# Side-chain changes in a minibinder against a Pasteurellaceae protein

The target was a putative transcriptional regulator from Pasteurellaceae.

Target sequence: MIQTHRFDIVKYLDSDEAIAAYLTEIAETGDSNDFIIALGDVARAKGIAEIAQKTGLARESIYKALTNGSKPRFDTVMRIMQALNLKPQYAMHSN

Starting binder sequence: MDEYDLRDMFVELTENFEEVRNSDLSPEEKLEEIDELQRELEEIMRLFKENQVKTKALAQGMEDTREHLAEYREQVEAELAAQ

The two are predicted to dock like this:
Amino acid sequence: MIQTHRFDIVKYLDSDEAIAAYLTEIAETGDSNDFIIALGDVARAKGIAEIAQKTGLARESIYKALTNGSKPRFDTVMRIMQALNLKPQYAMHSN
Amino acid sequence: MDEYDLRDMFVELTENFEEVRNSDLSPEEKLEEIDELQRELEEIMRLFKENQVKTKALAQGMEDTREHLAEYREQVEAELAAQ
Repeated sequence: MIQTHRFDIVKYLDSDEAIAAYLTEIAETGDSNDFIIALGDVARAKGIAEIAQKTGLARESIYKALTNGSKPRFDTVMRIMQALNLKPQYAMHSN
Repeated sequence: MDEYDLRDMFVELTENFEEVRNSDLSPEEKLEEIDELQRELEEIMRLFKENQVKTKALAQGMEDTREHLAEYREQVEAELAAQ
């Protein structure tokens, strides 16, 4: 069996602090598709099976929702974030 | 250039590195490929800084790969010297 050393960002998402920083960085600089992909990375790091159990969603539904180019319903995104113990914080930009 | 463009470039580089590592190339040929990979990584890291990309996970991955390339180069150089 050949082991791959291909870069996988999940390897570096090994703490709640690292996960929160990653999502925050992407949310500040990327579009909604970038955030969906990043949320998918986090879901893989935390475990899809546990998220499925907590949300009541099938594993396949979670994969489909967090795929590049997906347009999931916002309530689906919120349920996944809640299952990941993620709480967004908001700040108003000054003009 | 956005962060996902840099991520894609970096992922491809790491796949190419793995391919060199698992290849039947001679030590001399491997050193040539490693030279190219090292140059490409330094360019990607330069672009990372110029575009003010702040993703710590990606930066750490690039630093780790820089280290792994240098270590593998030393292994191949030792193999060549032993011939």

All structures and mutational effects described here were predicted by computation, not measured.

## 1. Position 15

The variant with tryptophan in place of Glu15 had lower predicted affinity than the parent sequence, initially the starting binder. This helix 1 glutamate had formed a salt bridge with target Arg6, which a neutral indole cannot do. The variant could not be placed reliably on the target.

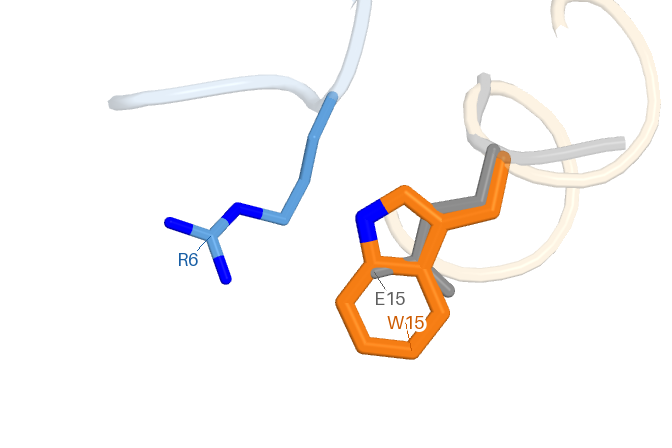
Tryptophan (orange, new) in place of Glu15 (gray, old), with target Arg6 (blue). Each close-up shows one of several predicted models, with close polar atoms joined by dashes; the discussion ignores those that don't recur across predictions.

## 2. Position 58

With serine in place of Leu58, the binder was predicted to be a looser partner. The leucine, on helix 3, had rested against target Phe7. No dependable complex emerged, but a small polar side chain would presumably leave that ring less covered.

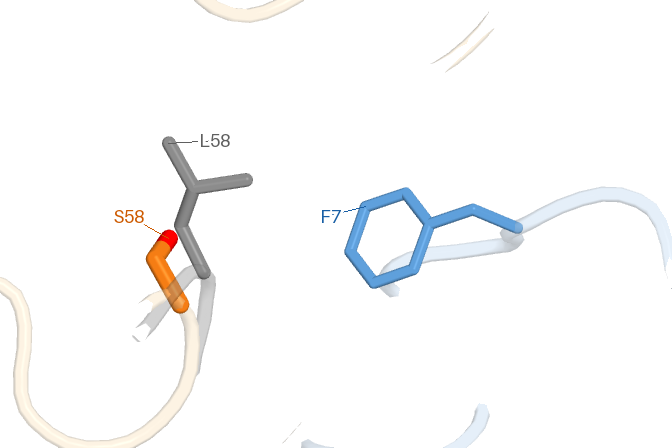
Serine in place of Leu58, overlaid on the parent's pose beside target Phe7.

## 3. Position 56

Expected affinity with tryptophan in place of Lys56 sank below that of the parent sequence. This helix 3 lysine had only grazed target Glu25, and the variant's placement was uncertain, so the contacts did not explain the loss.

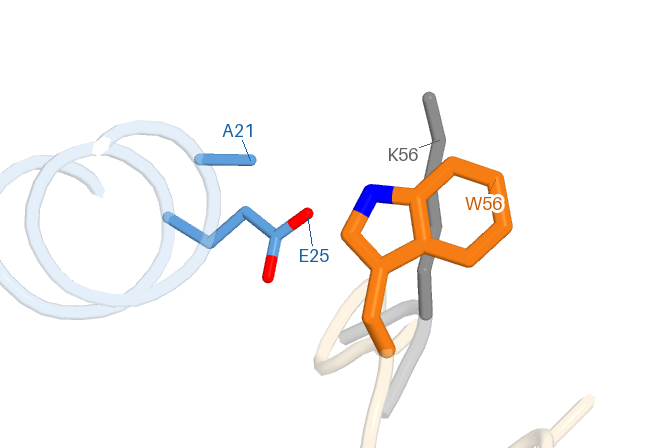
Tryptophan in place of Lys56, overlaid on the parent's pose near target Ala21 and Glu25.

## 4. Position 10

Carrying isoleucine in place of Phe10, the binder was impaired in modelled binding. The helix 1 phenylalanine had lain against target Phe7. The new geometry was unresolved, but the result suggested that hydrophobicity alone could not replace the ring's shape or reach.

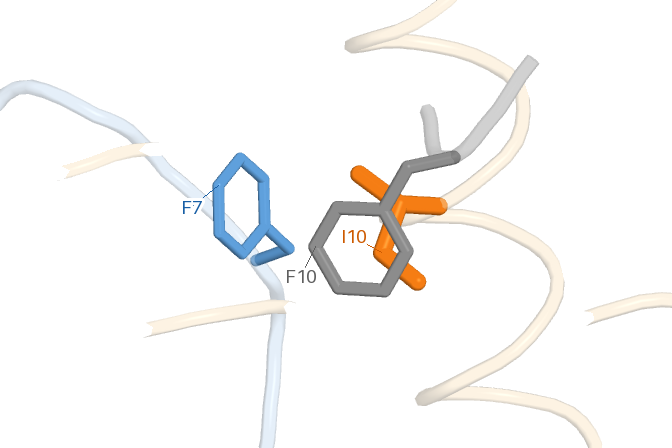
Isoleucine in place of Phe10, with target Phe7.

## 5. Positions 11 and 61

With tyrosine in place of Val11 and tryptophan in place of Gly61, predicted binding got worse. Both original residues, on helices 1 and 3 respectively, had brushed target Phe7, and the glycine also bordered target Tyr12. Two large rings may have crowded this patch, but no reliable arrangement was found and neither mutation was tested alone.

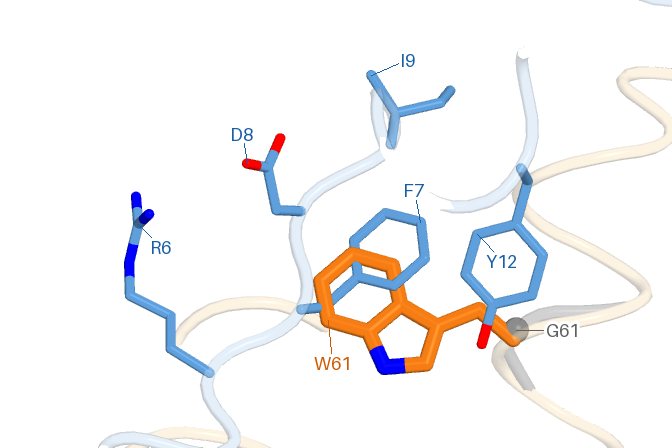
Tryptophan in place of Gly61, overlaid on the parent's pose near target Phe7, Ile9 and Tyr12.

## 6. Position 18

The variant with arginine in place of Glu18 had lower computed affinity. From helix 1, the glutamate had contacted target Thr4 and hydrogen-bonded to target His5, including its backbone. The binding mode became uncertain, plausibly because a hydrogen-bond acceptor had given way to a longer, positive donor.

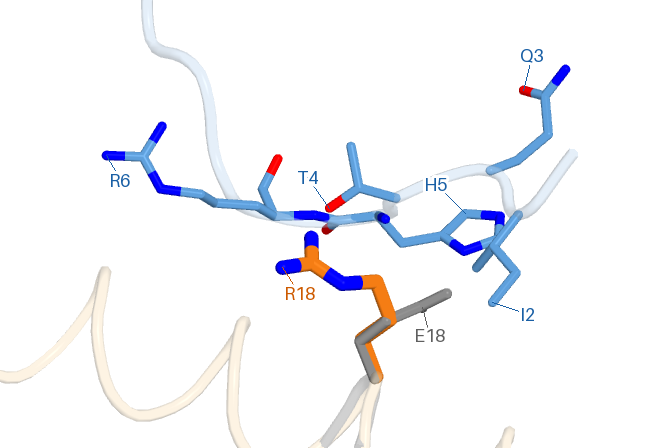
Arginine in place of Glu18, overlaid on the parent's pose along target Ile2 to Arg6.

## 7. Position 57

Phenylalanine in place of Ala57 made the binder a looser predicted partner. The alanine's methyl group, on helix 3, had sat against target Ile9. A ring may have needed too much room, although the modelled complex was too doubtful to confirm this.

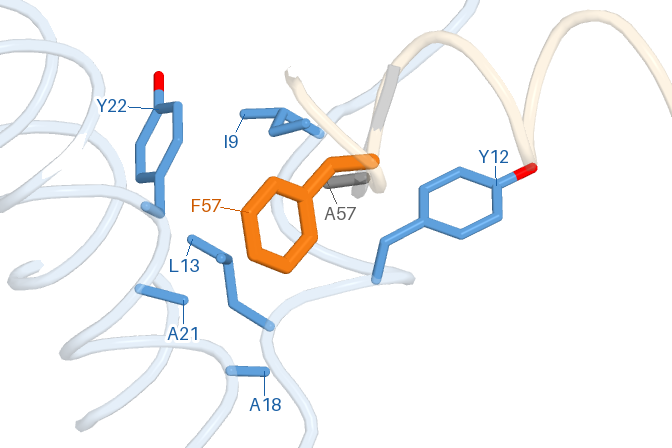
Phenylalanine in place of Ala57, near target Ile9, Tyr12 and Tyr22.

## 8. Position 3

Expected affinity with tyrosine in place of Glu3 rose above that of the parent sequence, still the starting binder. Early in helix 1, the glutamate had scarcely reached target Ile26 and Thr29. Tyrosine lay against target Tyr22 and Ile26 and hydrogen-bonded to the former, so a ring with a polar tip appeared to suit this largely nonpolar surface. The mutation was carried forward.

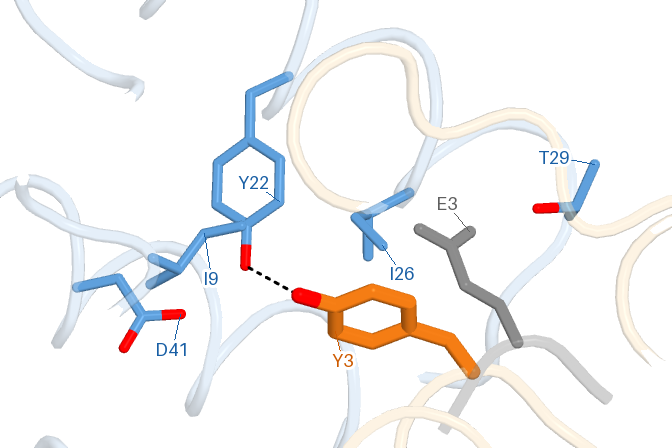
Tyrosine in place of Glu3, with target Tyr22, Ile26 and Thr29.

## 9. Position 21

Carrying glutamate in place of Arg21, the binder improved in predicted binding. This helix 1 arginine had bonded to target His5 in the starting complex, but in the current parent it only skimmed target Gln3 and Thr4. Glutamate hydrogen-bonded to that histidine, while binder Glu18 gained a bond to target Thr4. An acceptor here probably held the target's N-terminal segment better, and it was kept.

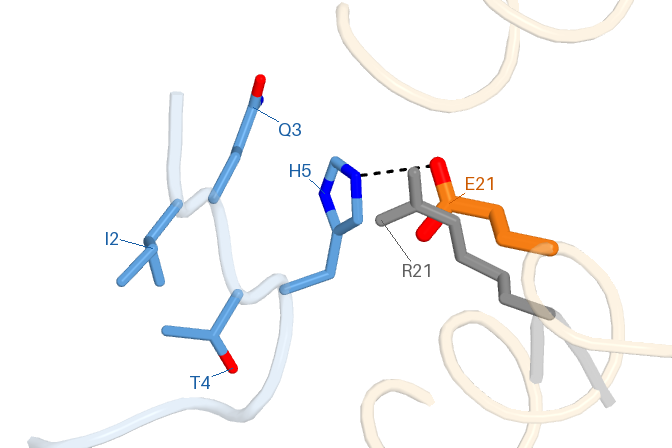
Glutamate in place of Arg21, with target Gln3, Thr4 and His5.

## 10. Positions 7 and 55

With tyrosine in place of Arg7 and arginine in place of Thr55, modelled binding got far worse. Despite lying near target Arg44, the helix 1 arginine had formed a salt bridge with target Asp41, hydrogen-bonded to target Tyr22 and leaned on target Ile9. The loop threonine had contacted the same tyrosine. No credible complex remained. Losing the salt bridge was a plausible cause, but the two mutations' effects could not be separated.

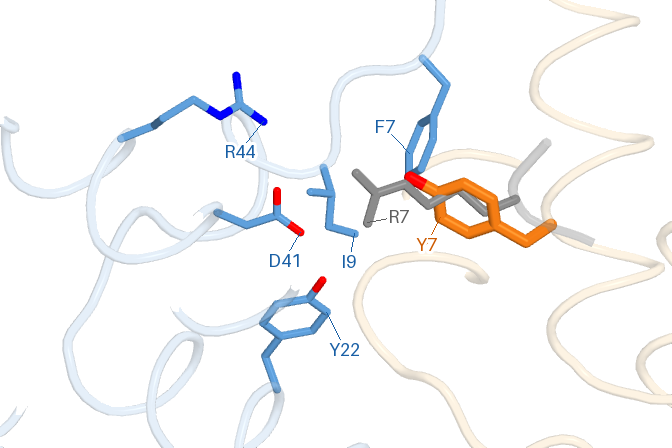
Tyrosine in place of Arg7, with target Ile9, Tyr22, Asp41 and Arg44.

## 11. Position 68

The variant with glutamine in place of His68 had higher predicted affinity and became the parent sequence. The helix 3 histidine had simply rested against target His5. Glutamine kept that contact and added a hydrogen bond, its flexible amide apparently outweighing the loss of the bond between binder Glu18 and target Thr4.

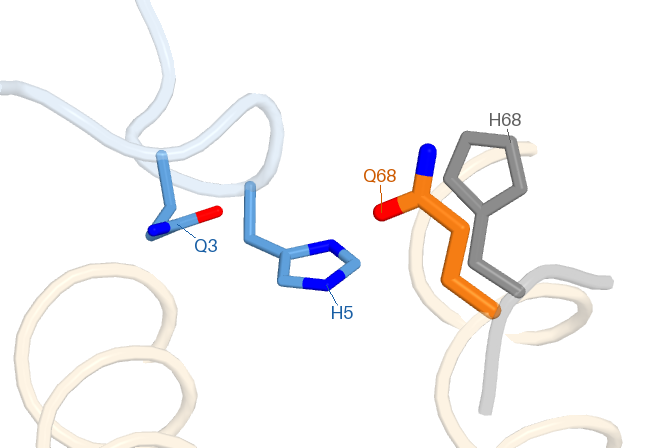
Glutamine in place of His68, with target Gln3 and His5.

## 12. Position 57

With glutamate in place of Ala57, the binder was predicted to be a looser partner. The longer side chain reached beyond target Ile9 to target Tyr12, Leu13 and Tyr22, but brought a charge among these largely nonpolar groups and near target Glu25. Contacts elsewhere were both gained and lost, with binder Tyr3 no longer nestling against target Tyr22. Together with the phenylalanine result, this suggested a site suited to something small.

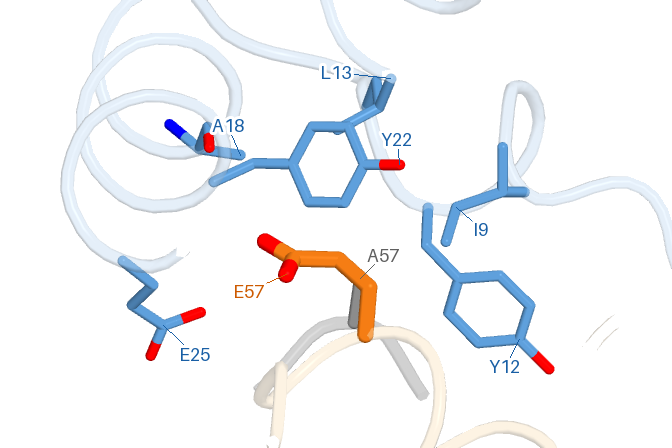
Glutamate in place of Ala57, among target Ile9, Tyr12, Leu13, Tyr22 and Glu25.

## 13. Positions 3 and 4

Expected affinity with valine in place of Tyr3 and glycine in place of Tyr4 fell far below that of the parent sequence. Valine touched target Ile26 and Asp34 but lost target Tyr22. Binder Tyr4 had covered target Asp34 and Ile37 and bonded to the backbone of target Asp34 and Ala38, whereas glycine hardly met the aspartate. Binder Gln68 also lost its hydrogen bond to target His5. Glycine may have loosened helix 1 as well, though neither mutation could be blamed alone.

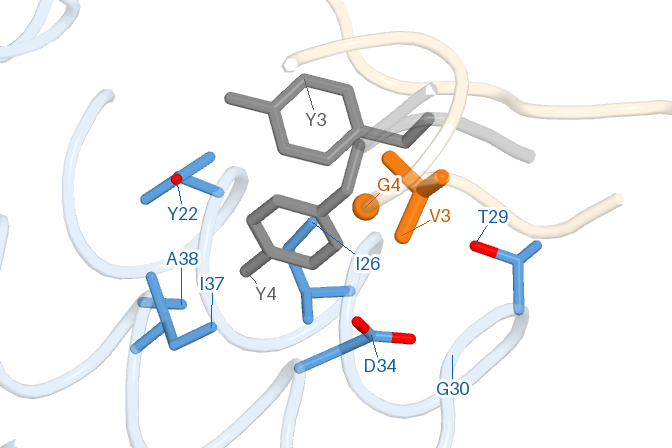
Valine in place of Tyr3 and glycine in place of Tyr4, with target Tyr22, Ile26, Asp34 and Ile37.

## 14. Position 3

Carrying methionine in place of Tyr3, the binder was impaired in computed binding. Methionine gave up both the ring contact and the hydrogen bond with target Tyr22, and only brushed target Ile26. Binder Tyr4 lost its bond to the backbone of target Ala38, although binder Glu18 regained one to target Thr4. A flexible hydrophobic chain seemed a poor substitute for the phenol.

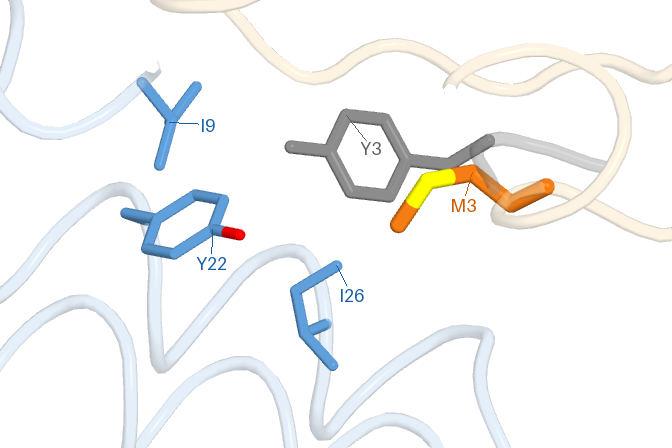
Methionine in place of Tyr3, with target Ile9, Tyr22 and Ile26.

## 15. Position 68

With glutamate in place of Gln68, predicted binding stayed about where it was. Both side chains touched and hydrogen-bonded to target His5, suggesting that the bond mattered more than the charge. Binder Glu18 gained a bond to that histidine's backbone without evident benefit, and glutamine was retained.

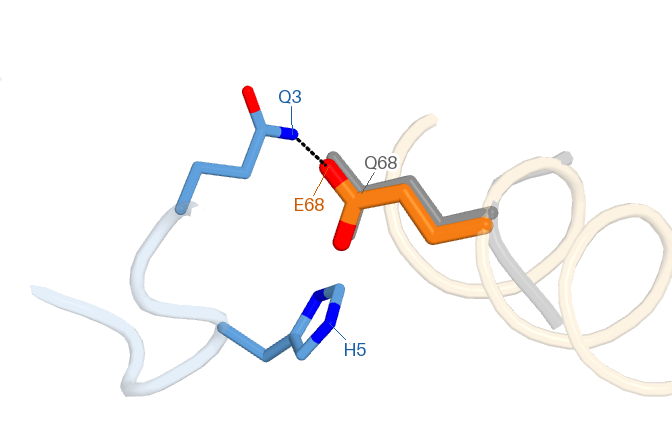
Glutamate in place of Gln68, with target Gln3 and His5.

## 16. Positions 2 and 18

The variant with threonine in place of Asp2 and aspartate in place of Glu18 had higher predicted affinity and was kept. In the binder's N-terminal loop, threonine removed a negative charge near target Asp34 while making little contact itself. Binder Glu18 had by then contacted only target Gln3. The shorter aspartate also met target His5 and hydrogen-bonded to the target's Thr4 side chain and its backbone from Thr4 to Arg6. Binder Tyr4 rearranged its contacts too. Reduced repulsion and better backbone bonding may both have helped, but neither was isolated.

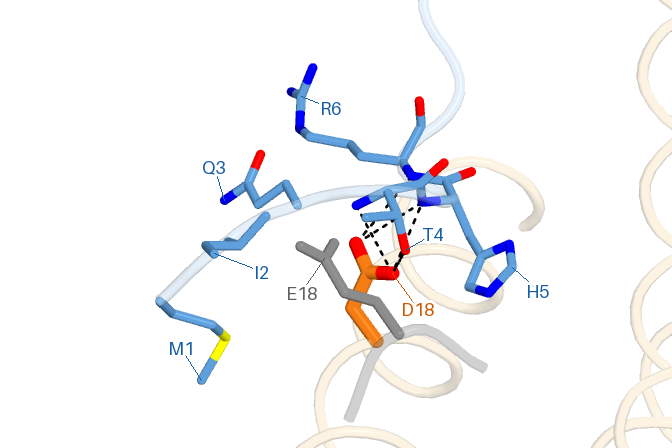
Aspartate in place of Glu18, along target Met1 to Arg6.

## The best design and what the predictions favored

Variant 16 was the best design, with far better predicted binding than the start. It carried Thr2, Tyr3, Asp18, Glu21 and Gln68.

Final binder sequence: MTYYDLRDMFVELTENFDEVENSDLSPEEKLEEIDELQRELEEIMRLFKENQVKTKALAQGMEDTREQLAEYREQVEAELAAQ

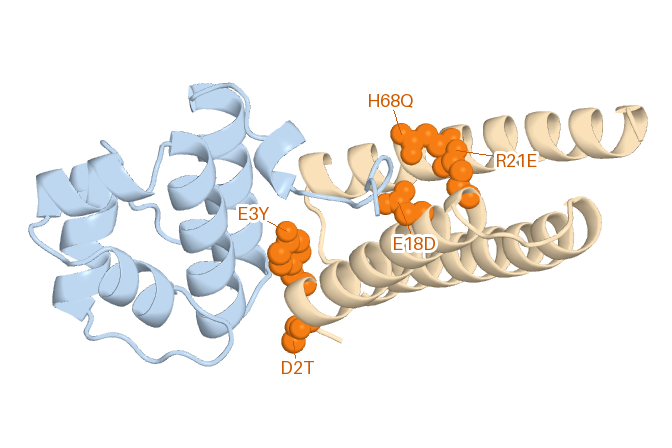
The final complex, with the target pale blue, the binder pale orange and side chains that differ from the start as orange spheres.

Against the target's helices, the predictions favored binder Tyr3 on target Tyr22 and Ile26. They also supported keeping binder Tyr4 on target Ile37 and binder Arg7 paired with target Asp41, although these were changed only in double mutants. Around target Phe7, they favored an aromatic ring at binder position 10 and a hydrophobic leucine at 58.

Along the target's N-terminal segment, they favored hydrogen-bond acceptors on the binder: Glu15 opposite target Arg6, Asp18 (tested only with Thr2) facing the backbone, and Glu21 with either Gln68 or Glu68 at target His5.

On the binder, the predictions argued against arginine at 18 or 21, bulk or negative charge at 57, tryptophan at 15 or 56, large rings at 11 and 61 together, and stripping the tyrosines from the start of helix 1.